The target is an orotate phosphoribosyltransferase from the DPANN group, possibly one domain of it: MQSSRHQIARTLLRIGAVTLSPDKPYLYVSGGRGPIYCDNRLLLGYPHDRNYVRDQFIELMQRNHLDCDVIAGIATAGIPHAAWLADKLNKPMVYVRSAAKQHGKQNIIDGPLAAHQRVILIEDLINTGASSIAAADAVRGAGGIVVACVAIMTYNLVTAKEAFAQAKCPLFTLTDIEALLDVALQEKRITPAQRDLVLRWQQDPPNWAKKEGFA

The starting design is a 68-residue minibinder: MRIVIDLRNVSEAELERFFAQLREREAAGDLEIDDPNGADPAGNIELEINPDVELDIPPAARARLLAR

The site includes the target's strand residues Tyr26, Leu27, Tyr28, Arg33 and Tyr37, its loop residues Val29, Ser30, Asp39, Leu125 and Tyr155, and a helical Arg41. Nothing here has been assayed, and all structures and effects on binding are a model's predictions.

The binder's first helix lies along target residues 27 to 30: Glu16 and Phe19 pack on them, Arg23 hydrogen-bonds to their backbone, and Glu12 pairs with the target's Arg33 nearby. In a binder loop, Asn37 reaches the target's Leu125 and Tyr155, and Pro41 rests on its Tyr37. From the binder's strands, Ile33 and Ile45 touch the target's Val29, and Glu46 forms a salt bridge with its Arg41.

The variant E16L/N37Q/A39P is predicted to be advantageous and becomes the running best. Leu16 keeps the glutamate's contact with the target's Leu27, now with a nonpolar partner on both sides, and adds its Gly31. Gln37, one methylene longer than asparagine, gives up the target's Leu125 but keeps the hydrogen bond to Tyr155. It also packs on the target's Tyr37, bonds to the backbone of Cys38 and pairs backbone to backbone with Val29. The binder's Pro39 only grazes the surface. As the pose shifts, binder Leu15 meets target Leu27 and binder Asp34 pairs with target Arg41, while binder Ile45 loses contact. The richer bonding at position 37 is a plausible cause, though no edit is isolated.

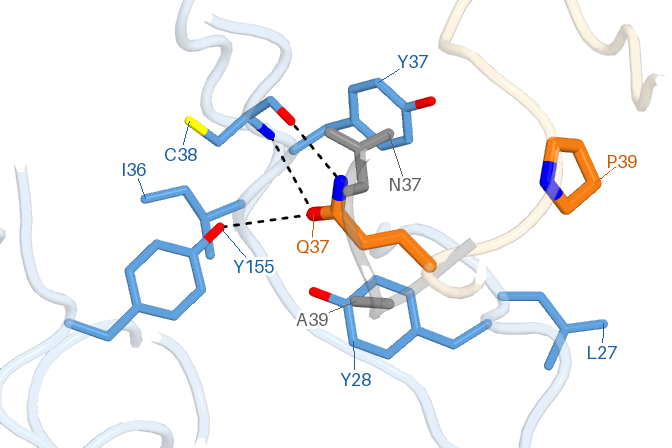
N37Q and A39P near the target's Tyr37, Cys38 and Tyr155, with the old binder laid onto the new pose, old side chains gray, new ones orange and target residues blue. These views use one predicted model apiece and draw its polar contacts as dashes; the text follows the consensus of the predictions, so the two can differ.

F19E/D35T/P39V brings a large predicted loss, with no reliable pose to inspect. In the running best, Phe19 covers the target's Leu27, Tyr28 and Val29, and a carboxylate would be poorly suited to that largely nonpolar patch. The binder also gives up Asp35, which hydrogen-bonds to the target's Tyr37, and the rigidity of Pro39, so the blame may be shared.

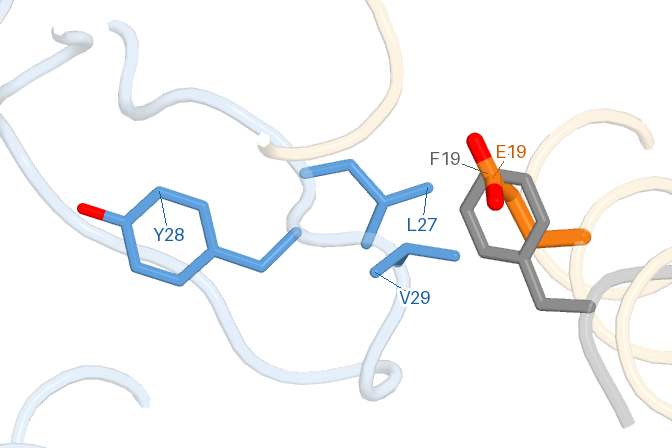
F19E beside the target's Leu27, Tyr28 and Val29.

E12F/L16V underperforms in silico, and its placement is uncertain. Phenylalanine cannot replace the salt bridge from Glu12 to the target's Arg33. Valine is shorter than leucine and less comfortable in a helix, and may fall short of the target's Leu27 and Gly31. Either edit could account for the result.

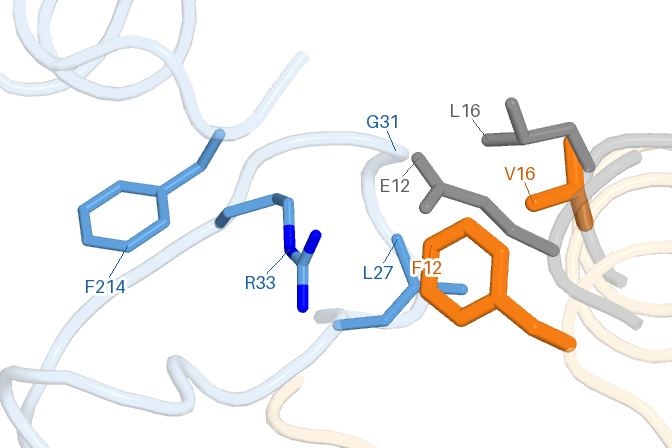
E12F and L16V with the target's Leu27, Gly31 and Arg33.

With D35V/A67P, predicted affinity rises, and both edits are carried forward. Val35 loses the aspartate's hydrogen bond to the target's Tyr37 and hardly touches that ring, while position 67 has no steady contact before or after. The gains appear in neighbouring binder residues: Pro36 packs on the target's Asp39, Gln37 packs on its Tyr28, and Asp34 exchanges its salt bridge to Arg41 for a backbone hydrogen bond. The loop may settle better without a negative charge near the target's Asp39.

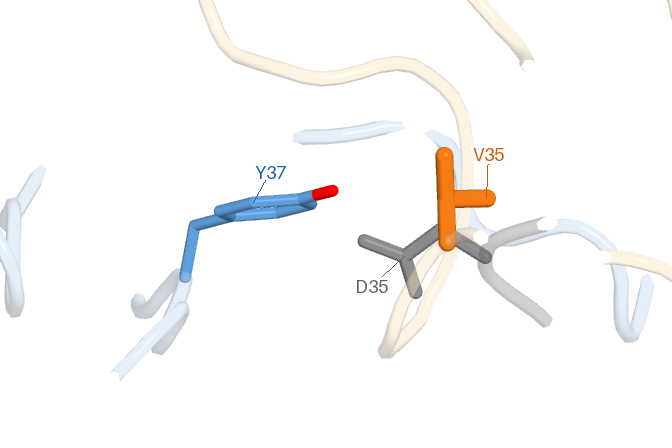
D35V next to the target's Tyr37.

G38F is predicted to be severely damaging. The binder's Gly38 makes a backbone hydrogen bond to the target's Tyr37, whereas phenylalanine loses that bond and merely brushes target residues 27 to 29 and Tyr37. The backbone pairing of binder Gln37 with target Val29 disappears too, as do the new contacts of binder Asp34 and Pro36. This single edit suggests that the loop needs glycine's small size or its unusual backbone freedom.

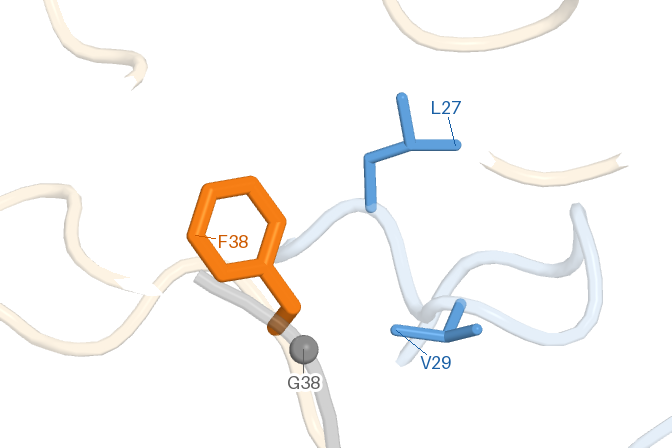
G38F near the target's Leu27 and Val29.

F19W/Q37Y falls far below the running best in silico and yields no trustworthy pose. By now the binder's Gln37 hydrogen-bonds to the target's Tyr28 and Tyr155 as well as to its backbone. Tyrosine is unlikely to reproduce the reach and the paired donor and acceptor of that amide, and tryptophan may be too broad for the place of Phe19.

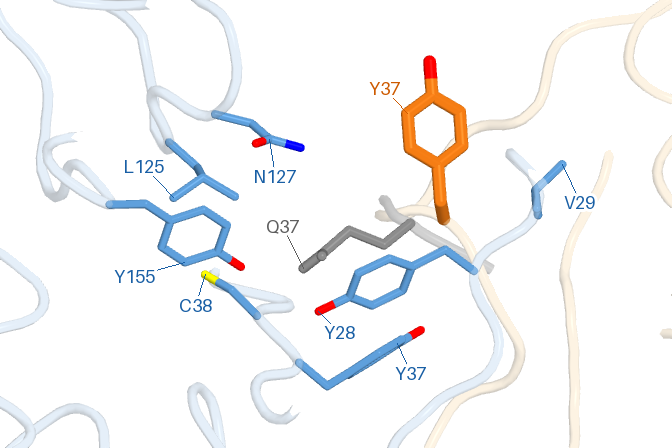
Q37Y among the target's Tyr28, Tyr37, Cys38 and Tyr155.

For F19W/G29F/Q37Y the predicted loss is again large, and the pose again doubtful. The additional edit puts a ring at the binder's loop residue Gly29, which only skims the target's Ala100. It offers no rescue, and its own effect cannot be separated from that of the other two.

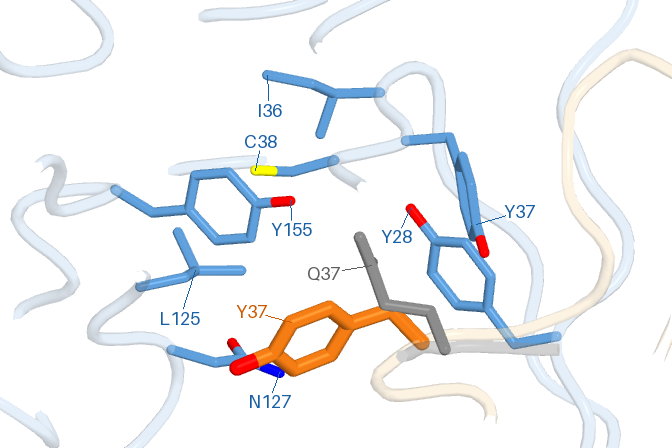
Q37Y with the target's Tyr28, Ile36, Tyr37 and Tyr155.

E12D is predicted to be tolerated, with no clear change, and the running best keeps its glutamate. The shorter aspartate still forms the salt bridge with the target's Arg33, so this helix position seems indifferent to the length of the acid.

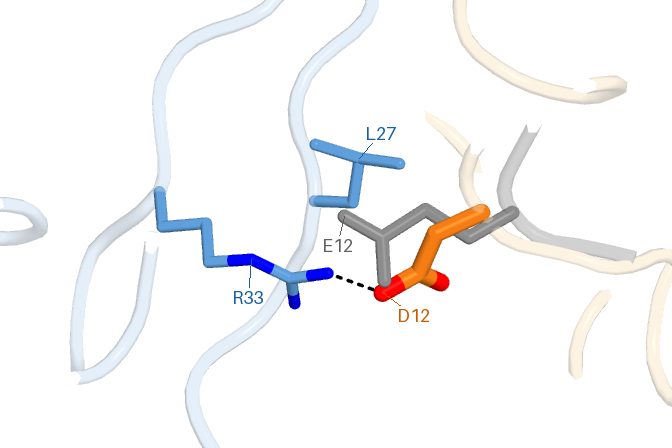
E12D with the target's Arg33 and Leu27.

D40N outperforms the running best in silico and replaces it. Asn40 packs on the target's Tyr37 as the aspartate did, and adds a backbone hydrogen bond to it. Binder Val35 now packs on the target's Tyr37 and Asp39, and binder Gln37 bonds to the backbone of its Ile36, although Asp34 loses its backbone bond and Pro36 its packing. Because the two side chains have almost the same shape, the likely benefit is the removal of a charge lying against an aromatic ring.

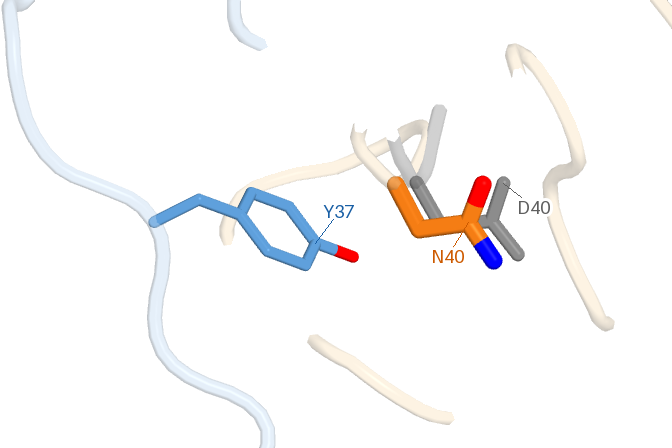
D40N against the target's Tyr37.

Predicted affinity falls with V35R. Arginine retains the valine's packing and forms a salt bridge with the target's Asp39, but it also brings its positive charge close to the target's Arg41. The binder's Pro41 meanwhile loses contact with the target's Tyr26. Repulsion and disturbed packing may outweigh the new ion pair.

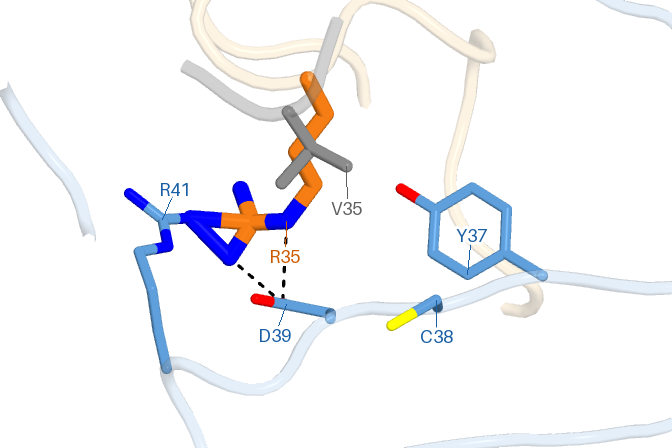
V35R with the target's Tyr37, Asp39 and Arg41.

P41F produces a steep predicted loss. The binder's proline sits against the target's Thr19, Tyr26 and Tyr37, and its compact ring suits such aromatic surfaces. Phenylalanine leaves all three for the target's Leu42, while binder Ile33 and Val35 lose their contacts with target Val29 and Asp39, respectively. The larger ring apparently cannot take the same seat, and the loop also loses a backbone constraint.

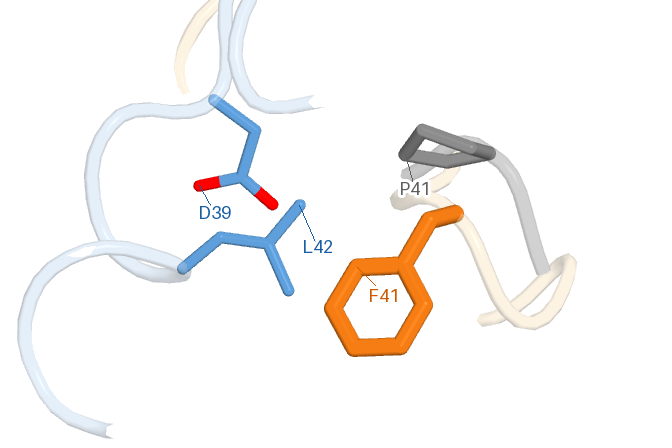
P41F near the target's Asp39 and Leu42, with the old binder laid onto the new pose.

L16W/V35Y/Q37L underperforms badly in silico. Trp16 extends to the target's Gly32, but the neighbouring binder Leu15 comes off target Leu27. Tyr35 trades the target's Tyr37 for Arg41. Leu37 preserves the backbone pairing with the target's Val29, yet it cannot make the glutamine's hydrogen bonds to Tyr28, Tyr155 and the backbone of Ile36 and Cys38. Losing that network is the most evident cost, though the other edits may contribute.

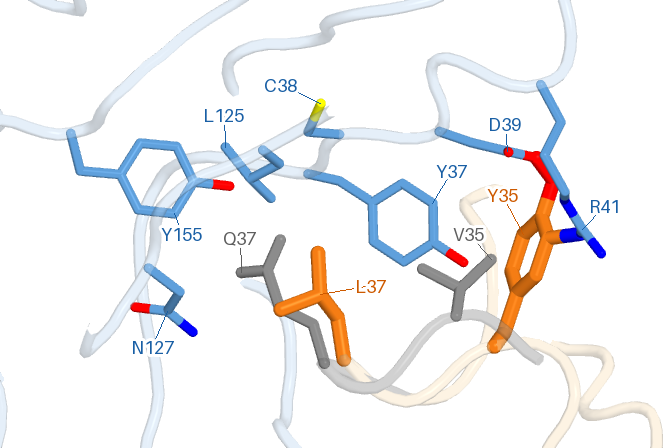
Q37L and V35Y with the target's Tyr37, Cys38, Asp39, Arg41 and Tyr155.

A28W/G29Y/P39I is predicted to be strongly damaging. Trp28, on the binder's first helix, scarcely reaches the target's His103 and Gly104, Tyr29 packs on its Ala100, and Ile39 remains as marginal as the proline. Binder Ile33 loses the target's Val29, and binder Val35 moves onto that residue from Tyr37 and Asp39. The added bulk seems to buy little while displacing the loop.

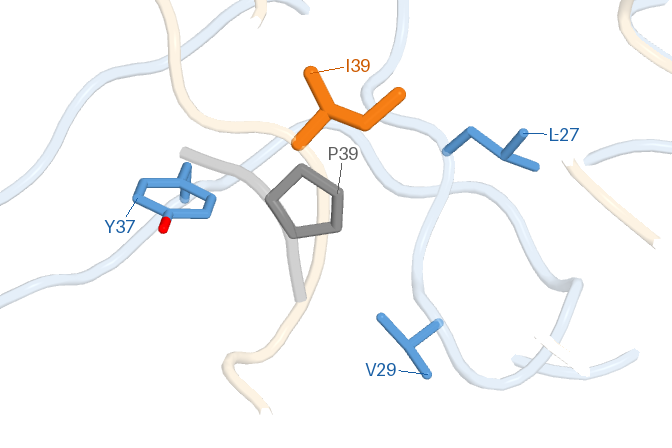
P39I near the target's Leu27, Val29 and Tyr37.

D34I/V35S/P59A gives a predicted gain and becomes the running best. Ile34 forfeits the salt bridge that Asp34 had regained with the target's Arg41, Ser35 makes only glancing contact, and position 59 stays clear of the interface. The binder's Pro36, however, now packs on the target's Tyr37 and Asp39. A smaller residue at 35 may make room for it, but the contacts explain this result only in part.

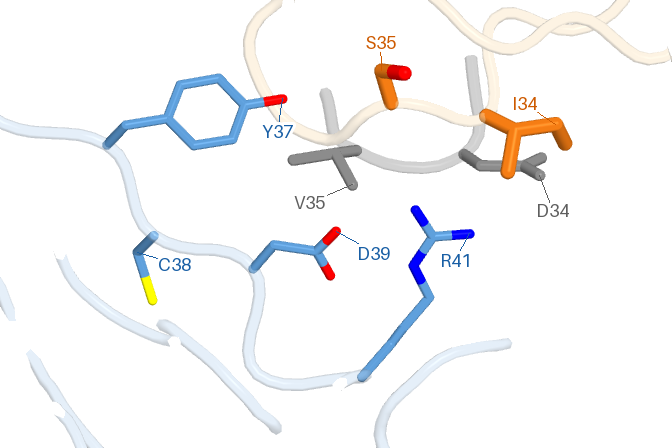
V35S and D34I with the target's Tyr37, Asp39 and Arg41.

E26D/A42R leaves predicted affinity essentially unchanged and is not kept. Asp26, on the binder's first helix, just approaches the target's Lys105, and loop position 42 finds no steady partner as either alanine or arginine. Both appear too peripheral to matter.

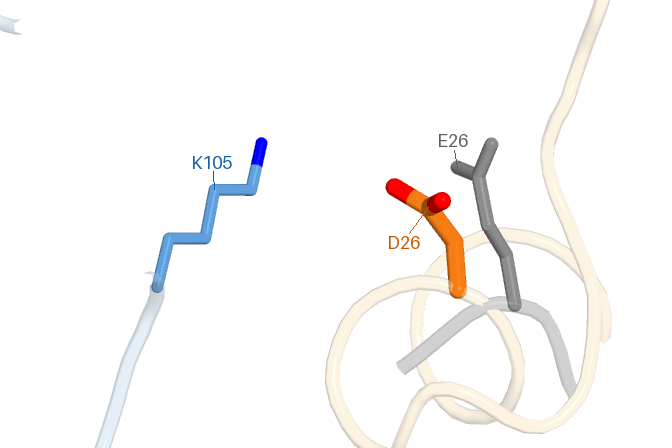
E26D near the target's Lys105.

The best design overall carries E16L/D34I/D35S/N37Q/A39P/D40N/P59A/A67P. It far outperforms the start in silico, and its interface is modelled with confidence: MRIVIDLRNVSEAELLRFFAQLREREAAGDLEIISPQGPNPAGNIELEINPDVELDIPAAARARLLPR

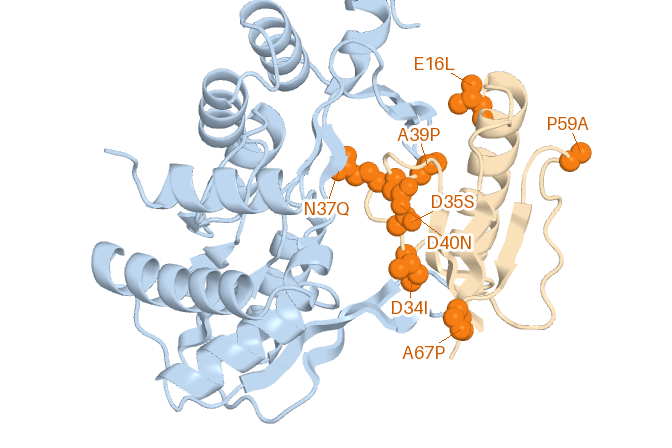
The whole final complex, with the target pale blue, the binder pale orange and the side chains that differ from the start as orange spheres.

The predictions favor a binder that grips this target with a helix and a loop. On the helix, Leu15, Leu16 and Phe19 cover the nonpolar stretch from the target's Leu27 to Val29, with Arg23 bonding to the backbone there and either acid at position 12 facing the target's Arg33. In the loop, the preferred residues are Gln37 for hydrogen bonds to the target's Tyr28, Tyr155 and backbone, Gly38 for a close backbone approach, and Pro36, a neutral Asn40 and Pro41 around the target's Tyr37. Position 35 does best in designs where it is small and uncharged. The binder's Glu46 answers the target's Arg41, although the binder's Arg2 remains close to that same charge.

The clearest things to avoid are phenylalanine at binder positions 38 and 41 and arginine at 35. Replacing Phe19 or Gln37 also looks unfavorable, with the caution that those losses always involve other edits.